Researcher: The binder covers a surface of loops and lysine- and arginine-rich helices on UPF0235 protein D6731_14065, from a Planctomycetota bacterium.

The target is: MSGRLELVPSDSGVLVRVAARPGAARSAIQGVLGGALKVAVAAPPEKGKANKELTRFLARRLGVRRAQVSLVSGEASRSKTIRIDGLCEAEVRARLADPG

The starting minibinder is: MSREELERRLREKARMYAQWYRENHPEPLRAWQAGEDREELLEVREPLLLHAADSVGVDEDDDEAREIFARLFAEEFGVPYYPR

Predicted structure:
């Protein structure tokens, strides 16, 4: 359906672009579009909680600690860049490609 | 903070979250209220507990806070009480 998820290795970890979709009843990966990971985000209607929920959800999906997933850019935007520490590119790709 | 004050603050959060679900996601809420989809409800409750604990300034692993929130969540959402 969509193209391949783009993952960028870096000195500090692996970078992934995320297209976040707020207002969902449950957080879930919805696929890949334009190289970005589409993620539905279910967060309370409180300032900063959508970003906190996004990083929590991805950490759980990847099987890493919350501190290993951080928002690099796009704090106020649906288009975000996320850094993931402690996994290689192949591991990230495999874990994010599985159905949720 | 006293248990009474903690309960008051956590209820305020649970009430706000419940209102949001009533307004924005009534269908899954009705299913949970009917006792359906327990596993999904608990997957929703856990991050809400984390966010509530963060907002109130308590450790999300605090047994007292978790017990209080589970009860208040059930009350405010109108769903069955699940102690875990």
């Amino acid at each position: 359906m969509s193209g391949r998820l783009e993952l960028v290795p870096s000195d500090s970890g692996v970078l992934v672009r995320v297209a976040a979709r707020p207002g969902a009843a449950r957080s879930a990966i919805q696929g890949v579009l334009g190289g970005a990971l589409k993620v539905a985000v279910a967060a309370p209607p409180e300032k900063g909680k959508a970003n906190k929920e996004l990083t929590r959800f991805l950490a759980r999906r990847l099987g890493v600690r919350r501190a290993q997933v951080s928002l690099v850019s796009g704090e106020a935007s649906r288009s975000k860049t996320i850094r993931i520490d402690g996994l290689c590119e192949a591991e990230v790709r495999a874990r994010l490609a599985d159905p949720g | 903070m006293s248990r009474e004050e903690l309960e008051r603050r956590l209820r305020e959060k649970a009430r706000m979250y419940a209102q949001w679900y009533r307004e924005n996601h009534p269908e899954p809420l009705r299913a949970w209220q009917a006792g359906e989809d327990r596993e999904e409800l608990l997957e929703v409750r856990e991050p809400l507990l984390l966010h509530a604990a963060d907002s109130v300034g308590v450790d999300e692993d605090d047994d007292e806070a978790r017990e209080i929130f589970a009860r208040l969540f059930a009350e405010e959402f109108g769903v069955p009480y699940y102690p875990r």

How do they meet?

Modeller: All structures and outcomes here are computed predictions, not assay measurements. The binder's first helix and the following loop lie against target G23 to A25 and P44 to E46. Its third helix faces target R26, K49, K52, E53 and R56.

Researcher: Does P47→A, in that third helix, improve binding?

Modeller: No, predicted binding is neither better nor worse. Proline rests against target R56, while alanine only grazes A42, E53 and R56. Binder W20 gains contact with target P44, but binder H51 loses its contact with K52 and hydrogen bond to E53. The starting design remains the current lead.

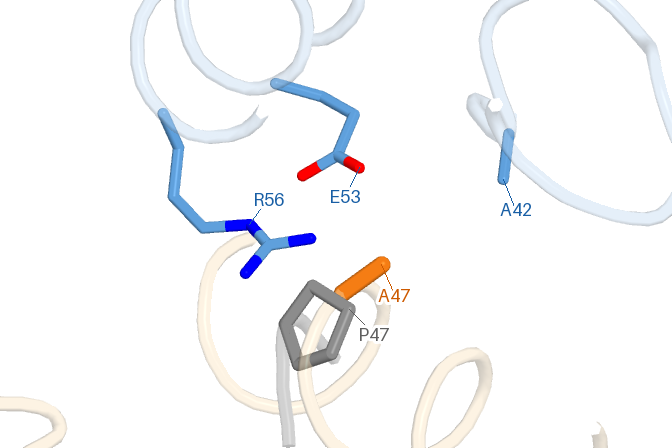
P47→A beside target A42, E53 and R56, with the old side chain gray, the new one orange and target residues blue. Only one of the repeated predictions is pictured each time, with dashes for its possible hydrogen bonds; the text goes by what most predictions agree on, which may be fewer bonds.

Researcher: Do K13→H and W20→S, in the first helix, gain or lose affinity?

Modeller: They lose predicted affinity, and the binder has no reliable placement. K13 forms a salt bridge with target E46, and W20 covers G23 and P45. Mostly neutral histidine and tiny serine seem poor substitutes, though either could be responsible.

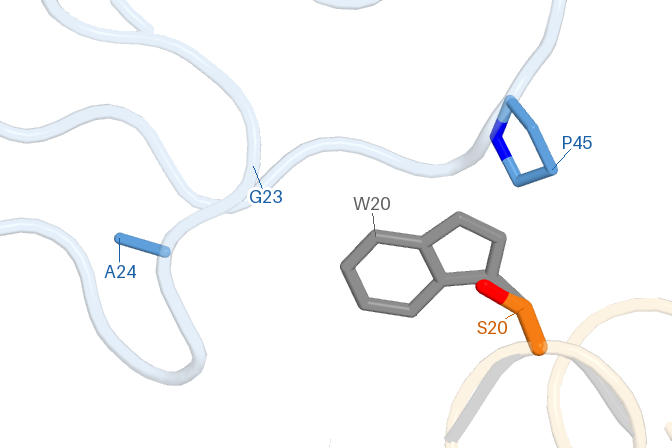
W20→S laid onto the earlier pose, with target G23, A24 and P45.

Researcher: How would binding shift with P47→L?

Modeller: It would likely weaken, and the pose becomes uncertain. Since alanine is tolerated, leucine may be too bulky for proline's place against target R56.

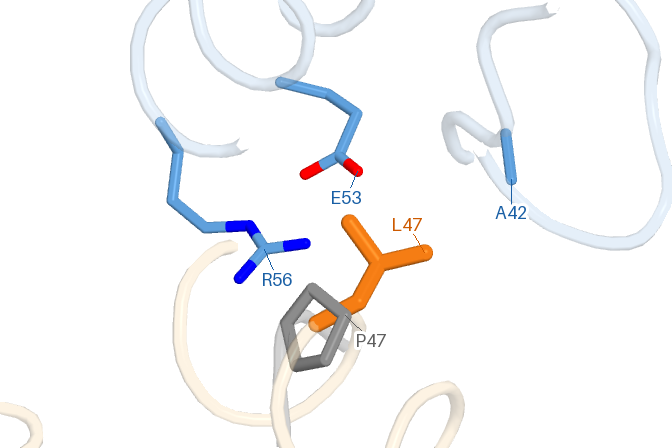
P47→L with target A42, E53 and R56.

Researcher: Where does a design with W20→I and E40→Y land against the current lead?

Modeller: Below it in the predictions, with no dependable pose. Isoleucine lacks the broad ring that covers target G23 and P45, and tyrosine cannot keep the third helix's salt bridge from E40 to target R26. Their effects can't be separated.

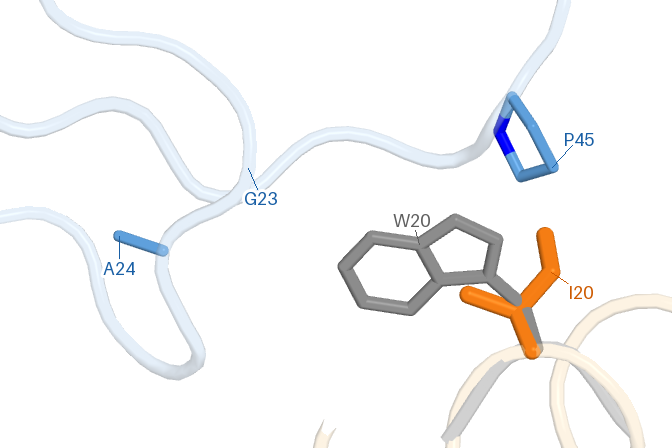
W20→I laid onto the earlier pose, with target G23, A24 and P45.

Researcher: Are E39→R and L50→S, both in the third helix, an improvement?

Modeller: Yes, a predicted improvement, and this becomes the current lead. Position 39 has no lasting target contact before or after. L50 leans on target R56, whereas serine hydrogen-bonds to R66. A small polar group plausibly suits these arginines, but either mutation could supply the gain.

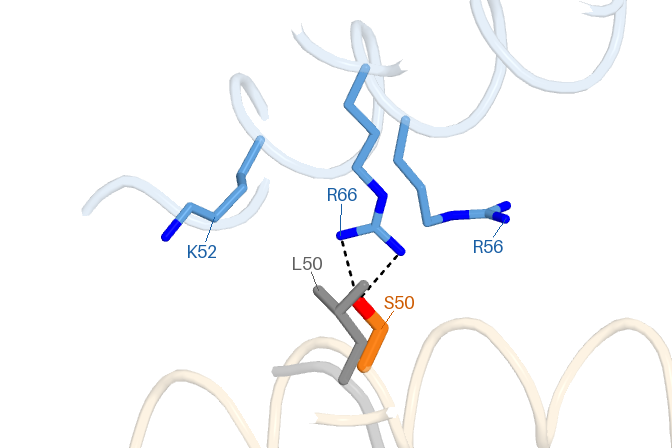
L50→S with target K52, R56 and R66.

Researcher: Does D54→Q, further along that helix, gain or lose affinity?

Modeller: It loses predicted affinity, and no clear pose emerges. Aspartate forms salt bridges with target K49 and K52. Glutamine is longer and neutral, so this lone mutation suggests the negative charge matters.

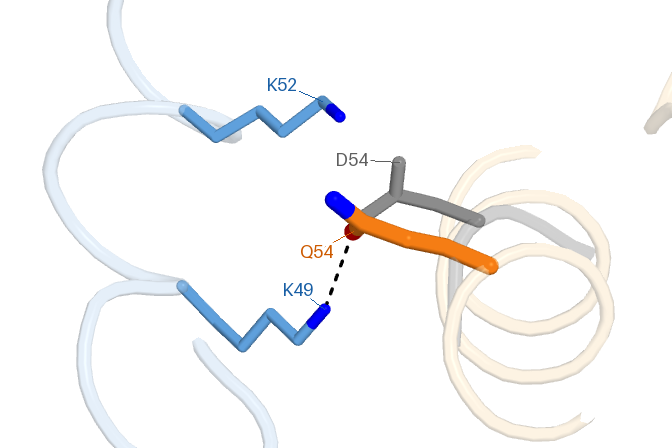
D54→Q with target K49 and K52.

Researcher: What would E40→R with S55→H do to binding?

Modeller: It would likely weaken greatly, leaving the pose unresolved. Arginine puts a positive charge where glutamate pairs with target R26. Histidine adds bulk where the third helix's S55 hydrogen-bonds to target K49. Repulsion and crowding are both possible.

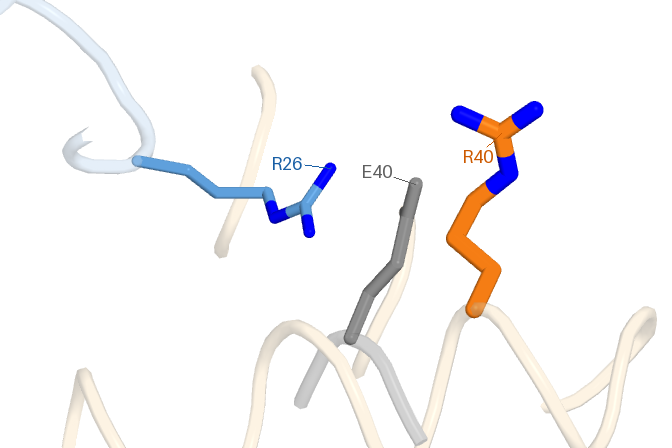
E40→R laid onto the earlier pose, with target R26.

Researcher: Where does H51→D with D54→Q land?

Modeller: Far below the current lead in predicted binding, without a trustworthy pose. H51 lies against target K49, K52 and E53, hydrogen-bonding to E53 and, through backbone, to K49. Aspartate offers less surface and could repel E53. D54→Q already hurts alone, and the larger drop suggests H51→D adds harm.

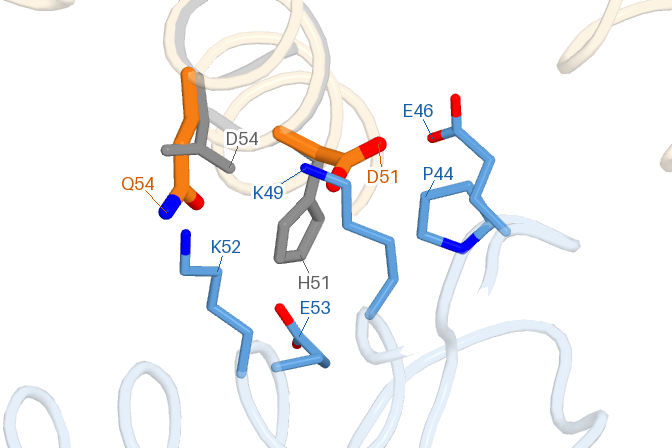
H51→D and D54→Q laid onto the earlier pose, with target P44, E46, K49, K52 and E53.

Researcher: Does P47→A improve binding now that R39 and S50 are present?

Modeller: Yes, a large predicted improvement, making this the current lead. Proline's contact with target R56 gives way to a faint brush with E53 and R56, which doesn't explain the gain. Alanine may favor a more regular helix, but since it made no real difference earlier, any benefit seems to depend on R39, S50 or both.

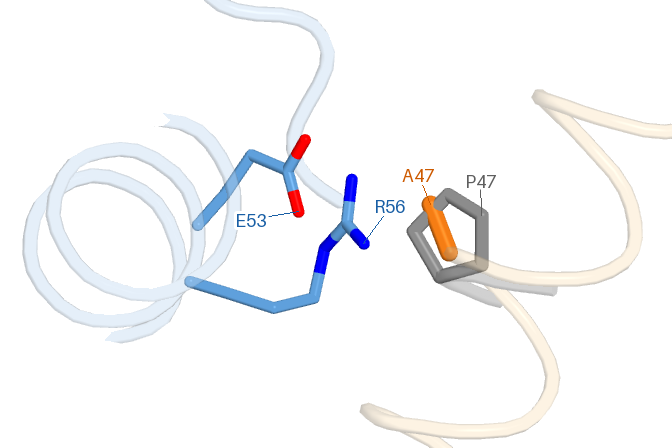
P47→A with target E53 and R56.

Researcher: Do E40→R and E43→Y, about a turn apart, gain or lose affinity?

Modeller: They lose a great deal of predicted affinity. Tyrosine lies against target R26, which E43 only skims, but binder V44 loses its contact there. R40 still touches R26, with like charges close together in place of a salt bridge. Repulsion is a reasonable suspect, though it isn't isolated.

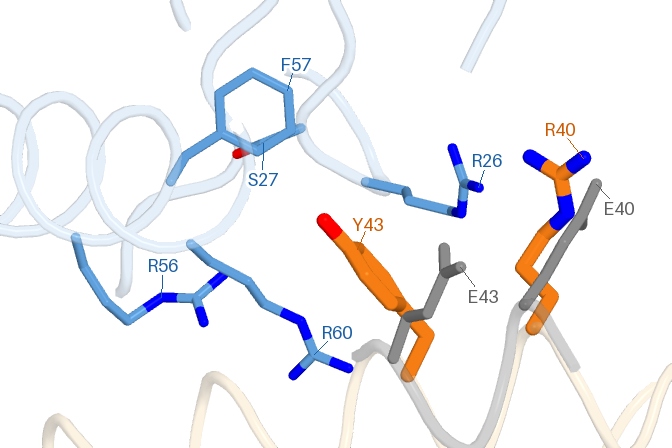
E43→Y and E40→R with target R26, S27, R56, F57 and R60.

Researcher: How would binding shift with E40→A and H51→L?

Modeller: It would probably strengthen, and this becomes the current lead. Alanine gives up the salt bridge but still touches target R26, which pairs with binder E43 in this design. Leucine sheds histidine's hydrogen bonds and its contacts with P44 and E53, nestling against target A43, K49 and K52. Binder W20 gains contact with P44, and D54 with K52. Leucine may suit the lysines' nonpolar stems, but the credit belongs to the pair.

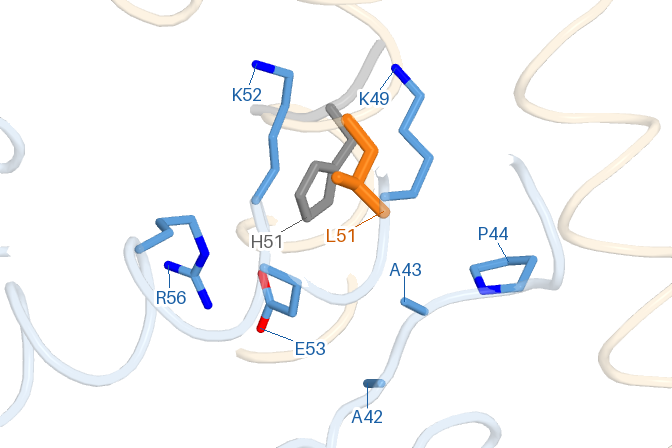
H51→L with target A42, A43, P44, K49, K52, E53 and R56.

Researcher: Where does M16→R with H25→M land?

Modeller: Far below the current lead, by prediction, with no settled pose. M16, in the first helix, hardly reaches target E46. H25, in the following loop, touches target A24 and A25 and hydrogen-bonds to the backbone of G23 and A25. Methionine's side chain is unlikely to replace those bonds, though arginine may also contribute.

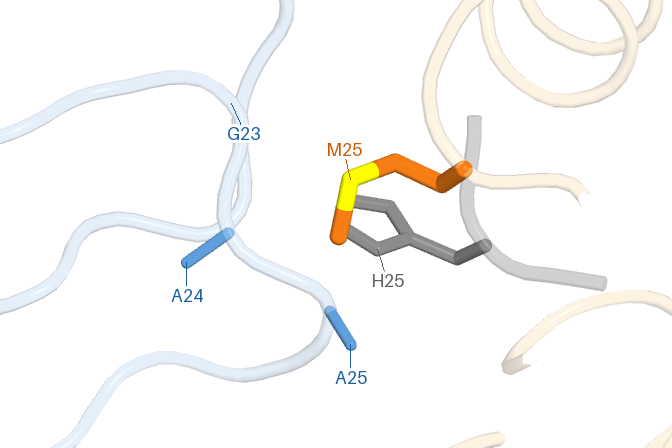
H25→M with target G23, A24 and A25.

Researcher: Is A47→L with D54→Y an improvement?

Modeller: No, a large predicted regression, and the binder's placement is unclear. Leucine adds bulk where alanine just reaches target E53 and R56, and tyrosine removes the charge facing K49 and K52. Both echo earlier losses at these positions.

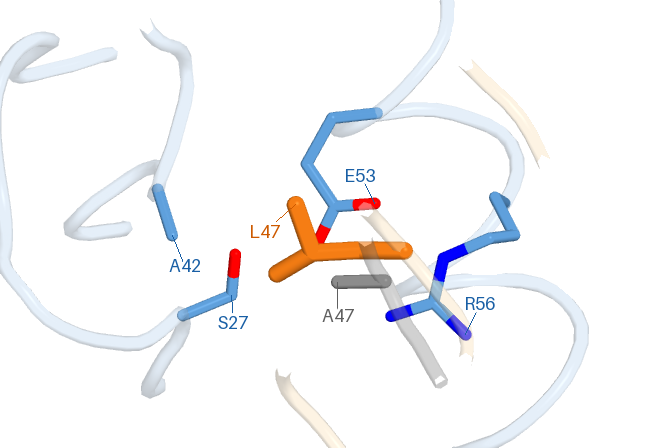
A47→L with target S27, A42, E53 and R56.

Researcher: Do M16→E and A47→P gain or lose affinity?

Modeller: They lose predicted affinity heavily, with no convincing pose. Glutamate could repel target E46, which methionine only grazes. Restoring proline beside E53 and R56 undoes an earlier gain, perhaps by disturbing the helix, though its share is unknown.

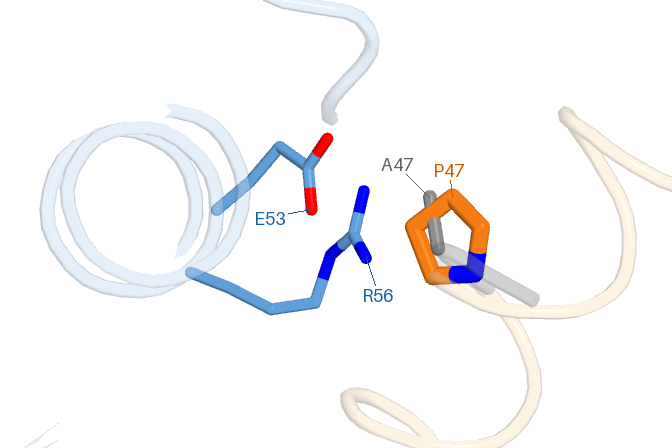
A47→P with target E53 and R56.

Researcher: How would binding shift with K13→R and, in the binder's third helix, E46→H?

Modeller: It would likely weaken. R13 keeps the salt bridge to the target's E46. The binder's E46 scarcely touches target R56 and R60, while histidine contacts both and hydrogen-bonds to R56. These added contacts don't explain the loss; removing a negative charge near the arginines might.

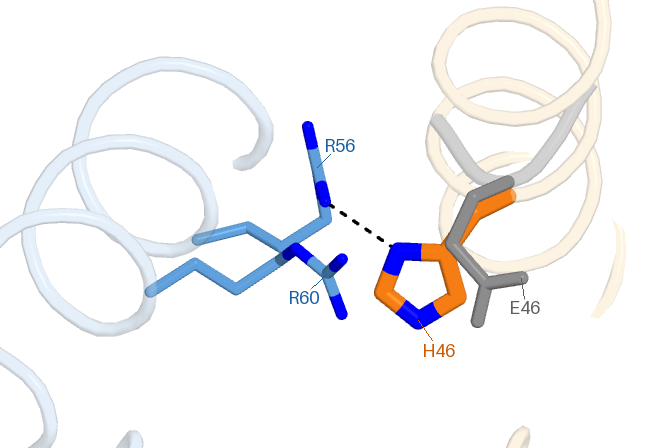
Binder E46→H with target R56 and R60.

Researcher: Where does L48→D with D54→V land?

Modeller: Far below the current lead in the predictions, with the pose in doubt. Aspartate puts a charge where the third helix's L48 lightly touches target P44, and valine cannot form salt bridges with K49 and K52. Either could be costly.

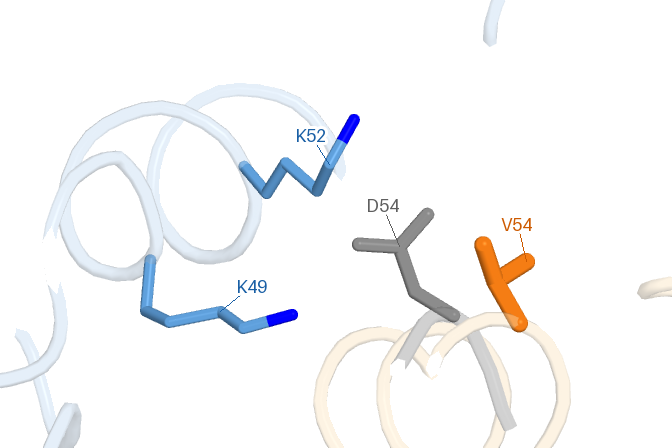
D54→V laid onto the earlier pose, with target K49 and K52.

Researcher: Which design is best overall?

Modeller: The one carrying E39→R, E40→A, P47→A, L50→S and H51→L. It is predicted to bind far better than the start, with a confidently modelled interface.

Its sequence is: MSREELERRLREKARMYAQWYRENHPEPLRAWQAGEDRRALLEVREALLSLAADSVGVDEDDDEAREIFARLFAEEFGVPYYPR

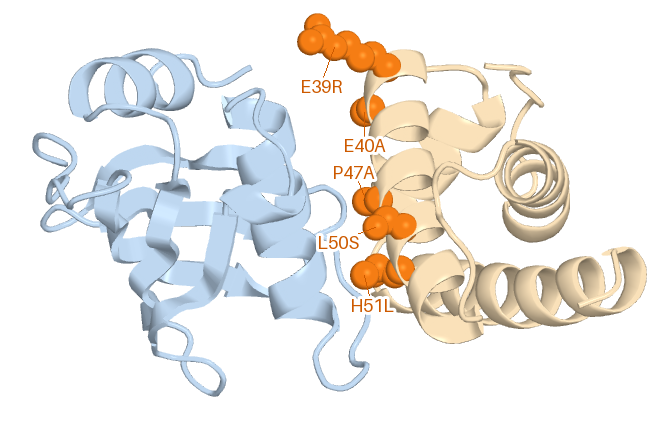
The final complex, with the target pale blue, the binder pale orange and side chains that differ from the start as orange spheres.

Researcher: What does this target want from a binder?

Modeller: The predictions favor rings against its loops: binder Y17 and W20 over target P44, W20 also over G23 and P45, and Y21 and H25 hydrogen-bonding to the backbone around A25. They favor complementary charges, with binder K13 facing target E46, E43 facing R26, E60 facing R66 and, best supported, D54 between K49 and K52.

Along the third helix, they favor alanine at 40 and 47, nonpolar V44 beside target R26, leucine at 51, and serines at 50 and 55 to hydrogen-bond with R66 and K49. Several of these preferences rest only on paired mutations or modelled contacts.

They most clearly disfavor leucine at 47 and losing aspartate at 54. With less certainty, they also argue against arginine at 40, aspartate at 51 and replacing W20 or H25.